A phenylalanine on a loop, beside a tyrosine and a cysteine, stands out in a site otherwise rich in acidic side chains. The site belongs to a bacterial Colicin D immunity protein domain-containing protein, and the binder is a nanobody.

Target: MTKREQLYYLLEAFKRGEYDIPTFCEAYQDVFYPDIPYDELTHSELAVFDALGEVVARFSPHEDDFKACPGFYRTAKEIEAAIQKASSDLSKQS

Starting nanobody: DVQLQESGGGLVQAGGSLRLSCAASGSTLSDYYVGWWRQAPGKEREFVARIYGIARPRLADSVKGRFTISIDSAENTLALQMNRLKPEDTAVYYCFAGRGGRYWGQGTQVTVSS

Modelled complex:
């Protein structure tokens, strides 16, 4: 599977309930970093996947992380919202 | 634009330690997804360790307990402390930073002799 195919697969698999938030975050980062074949993704697709990557990389399930570094980490709810936004943005690309 | 420069590689005996450093210019590393990847001759490049800002780091299973990754915000450097080195750790080690673009260093050679 190409990197592009793997990224779309992860979004769909999450939508089907096949991944919990922590597992999605790790899998997404493993696929998206570090090799981005720029010729496989459009500029618009890359922007969406980059934005999702920044949110996913900040995910923490640990309450003490949020206390130690206010405003840095992202909750499971925020990850879920970011996945929905990414899926929506990608479906609108023409 | 981010520019990355690795240092600290070299020849070391098995069981020894090395500390790799990656100096960044043009950006603040704590705002980036950063890490170390390595490539041995005839093999594909493989993940070693990554960290995003002050988040908890992640390490590859093959190096857990032996390697530590950290960012020095004051010096704007990424470090990889490598302990209990094995011959299979022999590779070129690359510093990586990603946010919108993808930035790689030129690599530093680590050679572990038996």
């Amino acid at each position: 599977m190409t990197k592009r195919e793997q990224l779309y697969y992860l979004l769909e698999a999450f939508k089907r309930g096949e991944y919990d938030i922590p597992t999605f975050c790790e899998a997404y980062q493993d696929v998206f970093y570090p090799d981005i074949p720029y010729d496989e993704l459009t500029h618009s697709e890359l922007a969406v996947f980059d934005a999702l990557g920044e949110v996913v990389a900040r995910f923490s399930p640990h309450e003490d992380d949020f206390k130690a570094c206010p405003g840095f980490y992202r909750t499971a709810k925020e990850i879920e919202a970011a996945i929905q936004k990414a899926s929506s943005d990608l479906s609108k690309q023409s | 634009d981010v520019q990355l420069q690795e240092s600290g590689g070299g020849l070391v005996q098995a069981g020894g330690s090395l500390r790799l450093s990656c100096a960044a210019s043009g950006s603040t590393l704590s705002d980036y997804y950063v890490g170390w990847w390595r490539q041995a001759p005839g093999k594909e490049r493989e993940f070693v360790a990554r960290i995003y800002g002050i988040a908890r780091p992640r390490l590859a299973d093959s190096v857990k307990g032996r390697f530590t990754i950290s960012i020095d915000s004051a010096e704007n450097t990424l470090a990889l402390q490598m302990n209990r080195l094995k011959p299979e750790d022999t590779a070129v080690y690359y510093c990586f930073a990603g946010r919108g673009g993808r930035y790689w260093g030129q690599g530093t050679q680590v050679t572990v002799s038996s």

Every structure and outcome here comes from computation, with nothing measured. Numbering runs sequentially along each chain and follows no antibody scheme. Each round mutates the current lead, initially the starting nanobody.

Round 1. The binder's Ala55, in CDR2, rests against target Tyr73. Would you expect A55N to loosen the binder's hold?

Prediction: No, it tightens it, and A55N is kept. Asn55 still touches Tyr73 and hydrogen-bonds to the backbone of target Ala57 and Phe59. The gain probably comes from these bonds, which a methyl group cannot make.

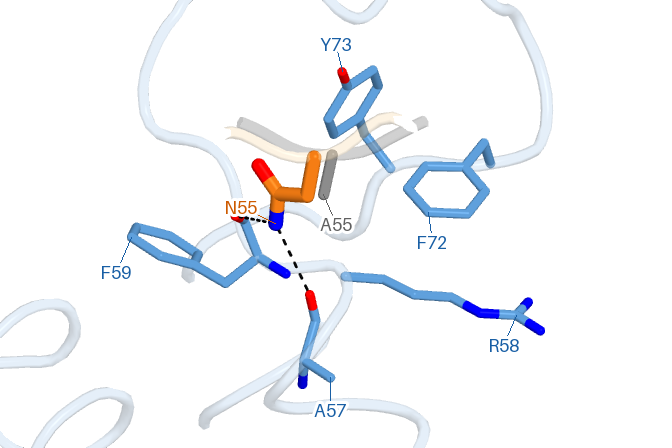
A55N, with the old side chain gray, the new one orange, and target residues including Ala57, Phe59 and Tyr73 blue. Throughout, dashed lines are the polar contacts of just the one model drawn; a bond that most other predictions lack is treated as absent in the text.

Round 2. Gly100, in CDR3, only grazes target Ile36 and Asp50. Can you tell whether G100L damages the interface?

Prediction: Yes, binding likely suffers badly, and the mutation is set aside. No reliable bound arrangement emerges. In this version of the binder, the loop may be unable to accommodate a larger, less flexible residue.

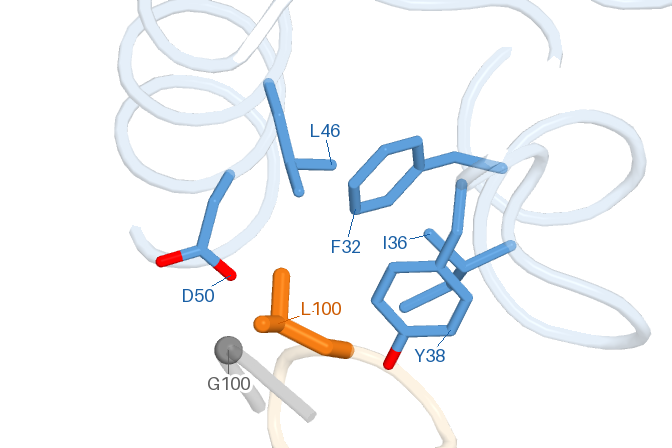
G100L with target Ile36, Tyr38, Leu46 and Asp50.

Round 3. The binder's Tyr33, in CDR1, lies against target Gln29 and the target's own Tyr33. If you introduce Y33I, does binding go down?

Prediction: No, it goes up, and Y33I joins the current lead. Ile33 keeps the contact with target Tyr33 and trades Gln29 for Ala57. A compact nonpolar side chain may fit this spot better than a ring.

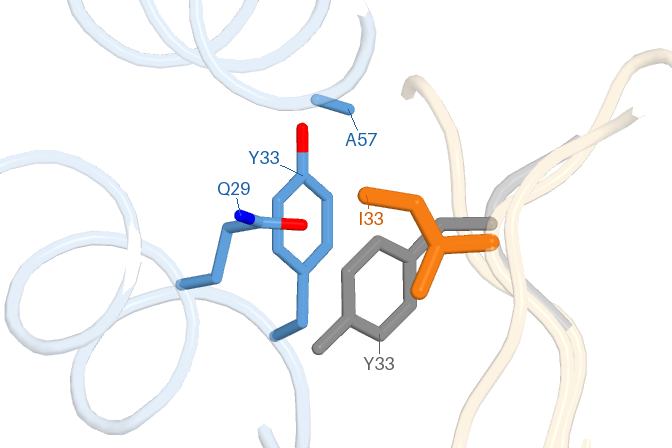
Y33I with target Gln29, Tyr33 and Ala57.

Round 4. Asp31 in CDR1 and Pro57 in CDR2 make no lasting target contact, while binder Gly100 brushes target Ile36 and Asp50. How would you characterise the impact of D31L+P57G+G100L on the bound state?

Prediction: It is stabilised, and all three mutations carry forward. Leu100 nestles against target Leu46 and Asp50, with a backbone hydrogen bond to the latter. Target Glu54 gains a hydrogen bond from binder Tyr52 and loses its salt bridge with binder Arg99. Leu31 and Gly57 still make no steady contact. Since G100L alone fared badly, its two companions or the earlier Y33I may help accommodate it, though the contacts do not show how.

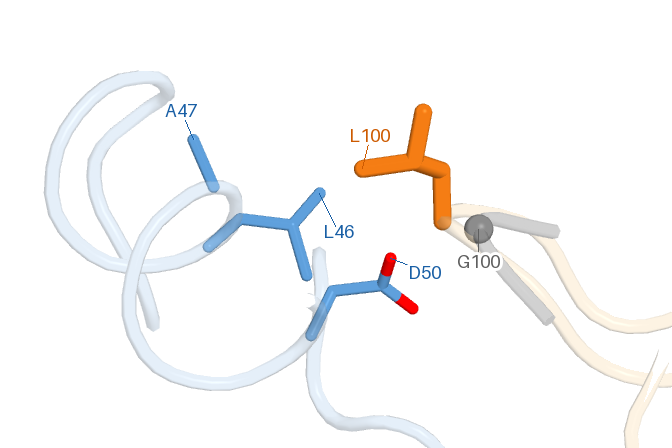
G100L with target Leu46, Ala47 and Asp50.

Round 5. Leu29, in CDR1, has no persistent contact with the target. Would you expect L29I to loosen the hold?

Prediction: No, the hold is about the same, and Leu29 stays. Ile29 also sits away from the target, which probably explains why this conservative swap matters little.

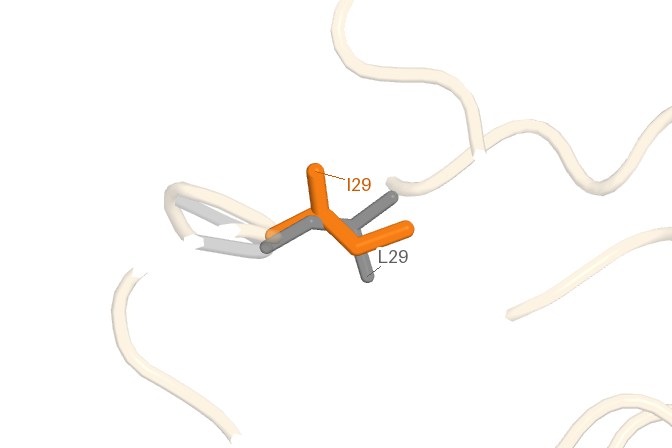
L29I, with no target residue near enough to draw.

Round 6. In CDR2, Arg50 forms salt bridges with target Glu26 and Asp30 and a hydrogen bond with Gln29. Binder Tyr52 hydrogen-bonds to target Glu54 and lies against Ala57, Arg58 and Phe72, while binder Leu100 meets target Leu46 and Asp50. Does R50F+Y52Q+L100F damage the interface?

Prediction: Yes, binding likely suffers severely, and the current lead stands. No dependable complex is modelled. Losing both a charge partner for the acids and a well-seated ring is a plausible cause, but the mutations cannot be separated.

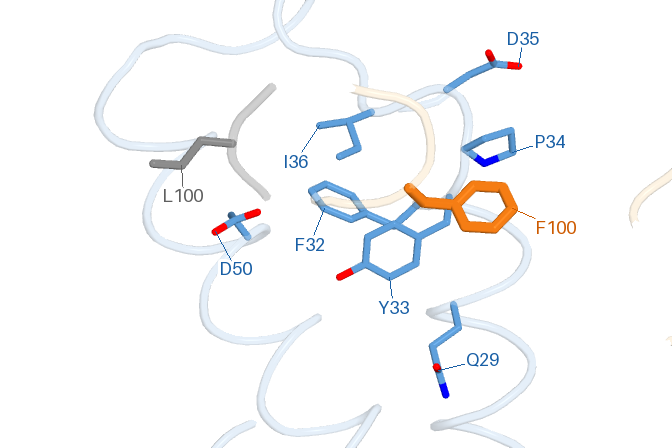
L100F overlaid on the earlier pose, with target Phe32, Tyr33, Ile36 and Asp50.

Round 7. The binder's Arg58, in CDR2, pairs its charge with target Glu26 and Asp30. If you introduce R58G, does binding go down?

Prediction: Yes, it drops sharply, so the arginine stays. The variant finds no convincing placement. Glycine has no side chain to reach either acid, which suggests that these salt bridges anchor the binder.

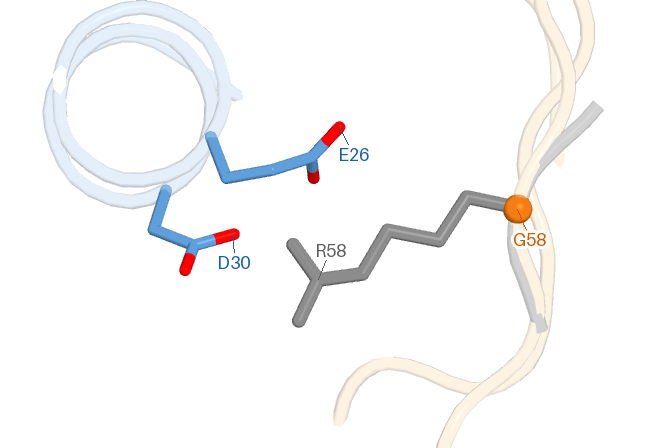
R58G overlaid on the earlier pose, with target Glu26 and Asp30.

Round 8. Binder Ile33 touches target Tyr33, and binder Arg50 engages target Glu26, Gln29 and Asp30. Gly98, in CDR3, skims target Tyr33 and Ile36. What does I33M+R50K+G98F do to the bound state?

Prediction: It is strongly destabilised, and the mutations are dropped. There is no trustworthy structure to inspect. Lysine may not reproduce arginine's spread of hydrogen bonds, or either of the other new side chains may fit poorly.

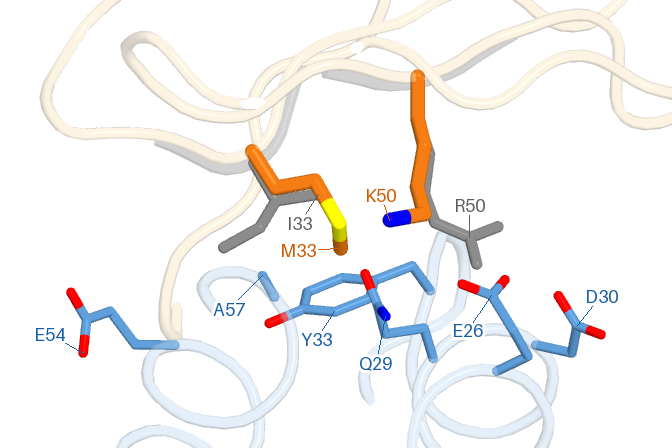
R50K and I33M overlaid on the earlier pose, with target Glu26, Gln29, Asp30 and Tyr33.

Round 9. Binder Arg58 bridges target Glu26 and Asp30. In CDR3, Arg99 forms a salt bridge with target Asp50 and touches Glu54, while Leu100 meets target Leu46 and Asp50. Would you expect R58N+R99N+L100Q to loosen the hold?

Prediction: Yes, it loosens greatly, and none is kept. The binder's position becomes uncertain. Removing two positive charges that face acids probably hurts, and polar glutamine may suit target Leu46 poorly.

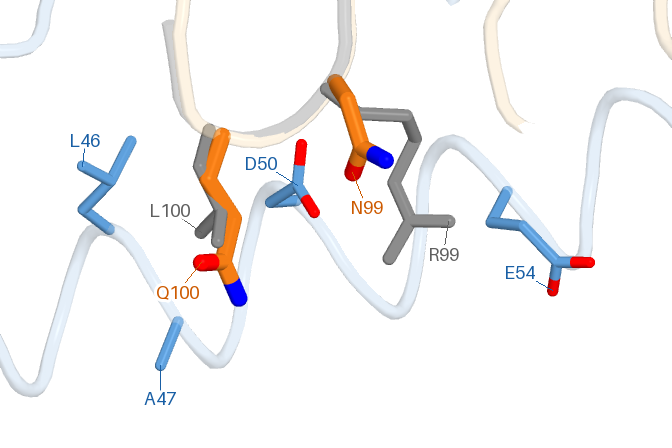
L100Q and R99N overlaid on the earlier pose, with target Leu46, Asp50 and Glu54.

Round 10. Binder Leu100 leans on target Leu46 and Asp50 and makes a backbone hydrogen bond to the latter. Can you tell whether L100I damages the interface?

Prediction: Yes, binding likely suffers, so leucine remains. Ile100 preserves those contacts and adds a backbone hydrogen bond to target Tyr38. However, binder Arg99 loses its packing against target Asp50, as does binder Arg102 against target Asp35 and Ile36. Branching closer to the backbone may shift these neighbours.

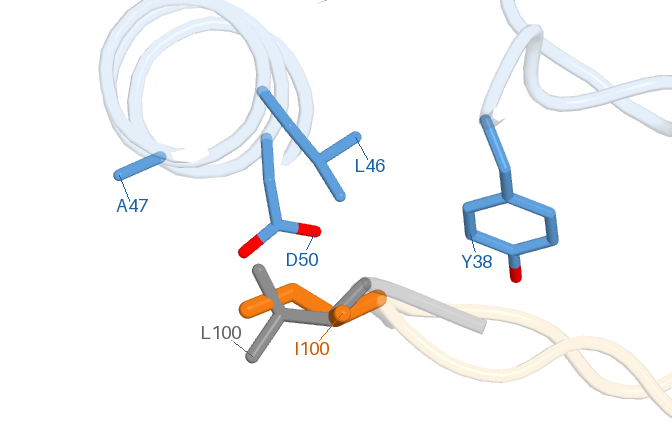
L100I with target Tyr38, Leu46 and Asp50.

Round 11. On the binder, Leu31 has no steady partner, Ile54 in CDR2 sits against target Cys69 and Phe72, and Arg58 pairs with target Glu26 and Asp30. If you introduce L31D+I54L+R58K, does binding go down?

Prediction: Yes, it drops steeply, and the current lead is retained. Leu54 keeps both contacts and adds a backbone hydrogen bond to target Tyr73, while Asp31 stays clear of the target. Lys58 bridges only Glu26, and binder Arg102 loses target Ile36. The missing link to Asp30 is a likely contributor, although it is not isolated here.

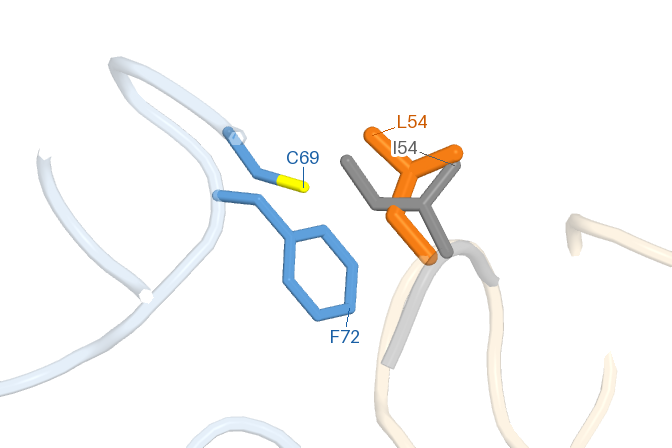
I54L with target Cys69 and Phe72.

Round 12. Binder Ile54 covers target Cys69 and Phe72. Its neighbour Asn55 bonds to the backbone of target Ala57 and touches Tyr73, and binder Arg99 lies along target Asp50 and Glu54. How does I54G+N55R+R99D affect the bound state?

Prediction: It is heavily destabilised, and the set is discarded. No clear binding mode appears. Aspartate would face two like charges, glycine removes nonpolar packing, and arginine may be too long for position 55, so any of them could contribute.

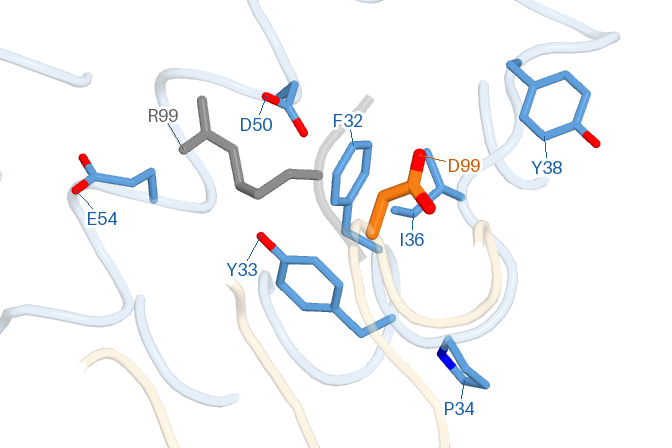
R99D overlaid on the earlier pose, with target Tyr33, Ile36, Asp50 and Glu54.

Round 13. Binder Tyr52 contacts target Glu54, Ala57, Arg58 and Phe72. The binder's own Arg58 holds target Glu26 and Asp30, and Gly101 in CDR3 just reaches target Ile36. Would you expect Y52R+R58Y+G101K to loosen the hold?

Prediction: Yes, it loosens markedly, and nothing carries forward. The variant has no settled placement despite its extra positive charge. Where a charge sits appears to matter more than the total.

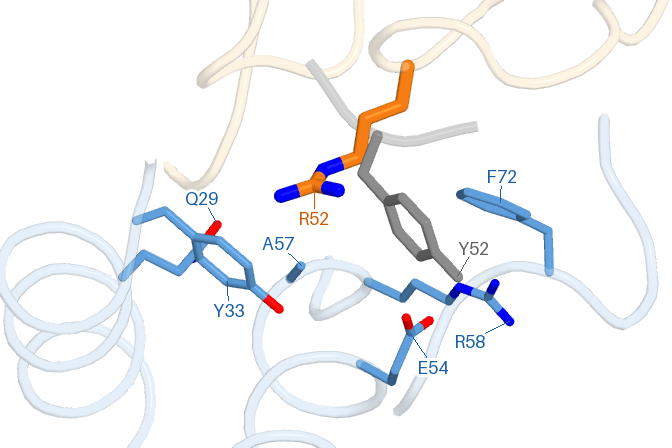
Y52R with target Glu54, Ala57, Arg58 and Phe72.

Round 14. Gly53 in CDR2 lightly touches target Phe72, binder Gly98 skims target Tyr33 and Ile36, and binder Leu100 rests on target Leu46 and Asp50. Does G53A+G98R+L100F damage the interface?

Prediction: Yes, binding likely suffers greatly, leaving the current lead in place. The modelled complex is too uncertain to read. All three mutations add bulk close to the target, so crowding is a reasonable guess.

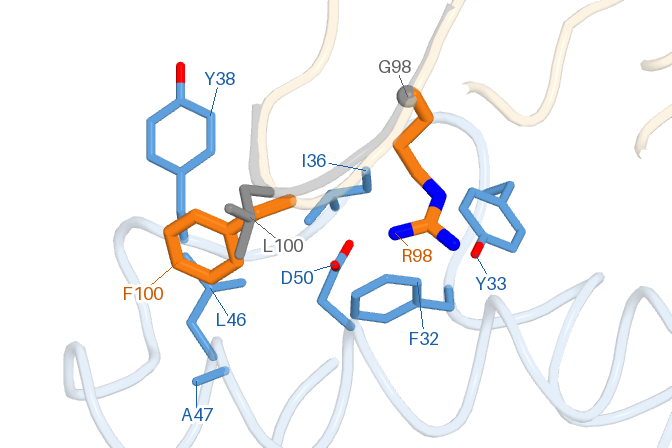
L100F and G98R overlaid on the earlier pose, with target Tyr33, Ile36, Leu46 and Asp50.

Round 15. Binder Arg58 spans target Glu26 and Asp30 with salt bridges. If you introduce R58H, does binding go down?

Prediction: Yes, it drops, and arginine is retained. His58 touches and hydrogen-bonds to Glu26, but both salt bridges vanish. Histidine is probably too short and too weakly charged to serve both acids.

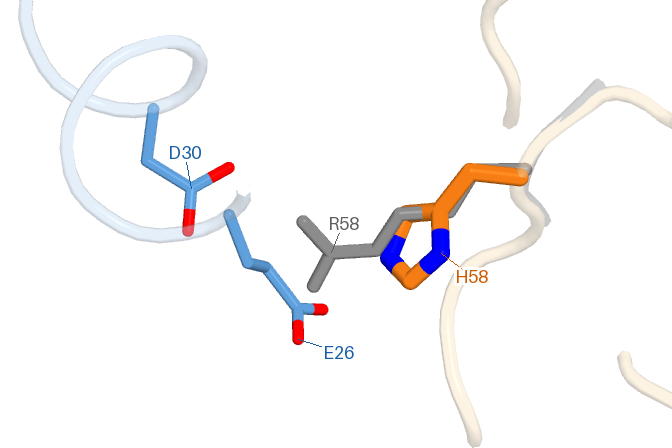
R58H with target Glu26 and Asp30.

Round 16. Binder Tyr52 sits among target Glu54, Ala57, Arg58 and Phe72. Binder Asn55 contacts target Ala57 and Tyr73, and binder Leu100 meets target Leu46 and Asp50. How would you characterise the impact of Y52A+N55S+L100F on the bound state?

Prediction: It is greatly destabilised, and the mutations are left behind. No credible docking results. Losing the tyrosine ring may be costly, but serine's shorter reach or phenylalanine's bulk could also matter.

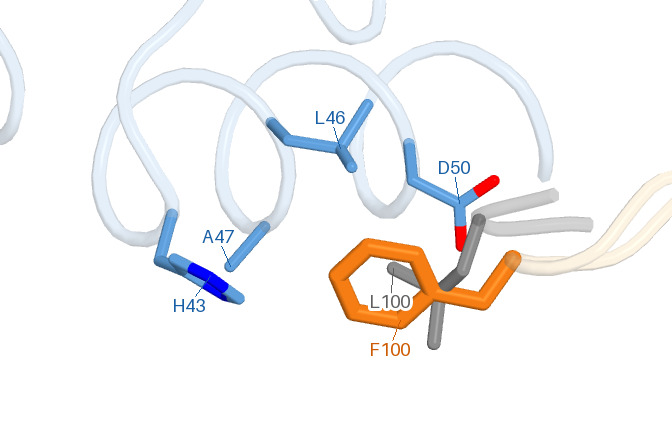
L100F with target His43, Leu46, Ala47 and Asp50.

The best design overall comes from round 4. It carries D31L+Y33I+A55N+P57G+G100L and is predicted to bind far better than the start, with a confidently modelled interface.

Final nanobody: DVQLQESGGGLVQAGGSLRLSCAASGSTLSLYIVGWWRQAPGKEREFVARIYGINRGRLADSVKGRFTISIDSAENTLALQMNRLKPEDTAVYYCFAGRLGRYWGQGTQVTVSS

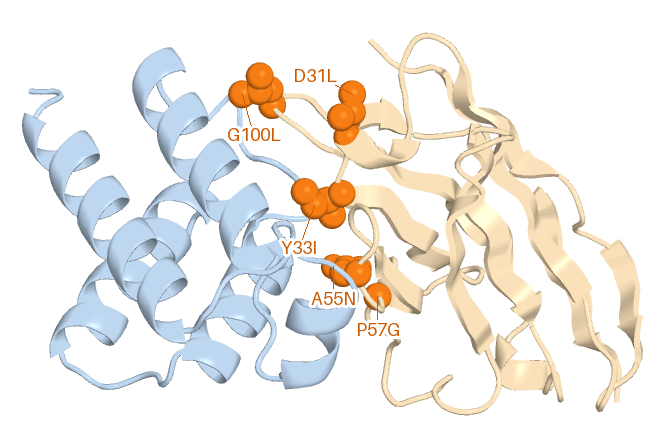
The final complex, with the target pale blue, the binder pale orange and the side chains that differ from the start as orange spheres.

Against this target, the predictions favor arginines placed to meet particular acids. Binder Arg50 and Arg58 share target Glu26 and Asp30, and single mutations give the clearest support for Arg58. Binder Arg99 pairs with target Asp50, while Arg45 and Arg56, never varied, pair with target Asp35 and Asp65.

Around these charges, the predictions favor closely fitted side chains: isoleucine at 33 against target Tyr33, tyrosine at 52 between target Glu54 and Phe72, an aliphatic residue at 54 on target Cys69 and Phe72, and asparagine at 55 for the target's backbone. Leucine at 100 suits target Leu46, though only in the later sequence context. Binder Trp37, Phe96 and Trp104 surround target Pro34, and binder Arg102 bonds to target Tyr38, with no alternatives tested.

The predictions argue against replacing binder Arg58 or putting isoleucine at 100. On the weaker evidence of combined mutations, they also discourage replacing binder Arg50 or Tyr52, placing an acid at 99 or a ring at 100, and enlarging the glycines at 53, 98 and 101.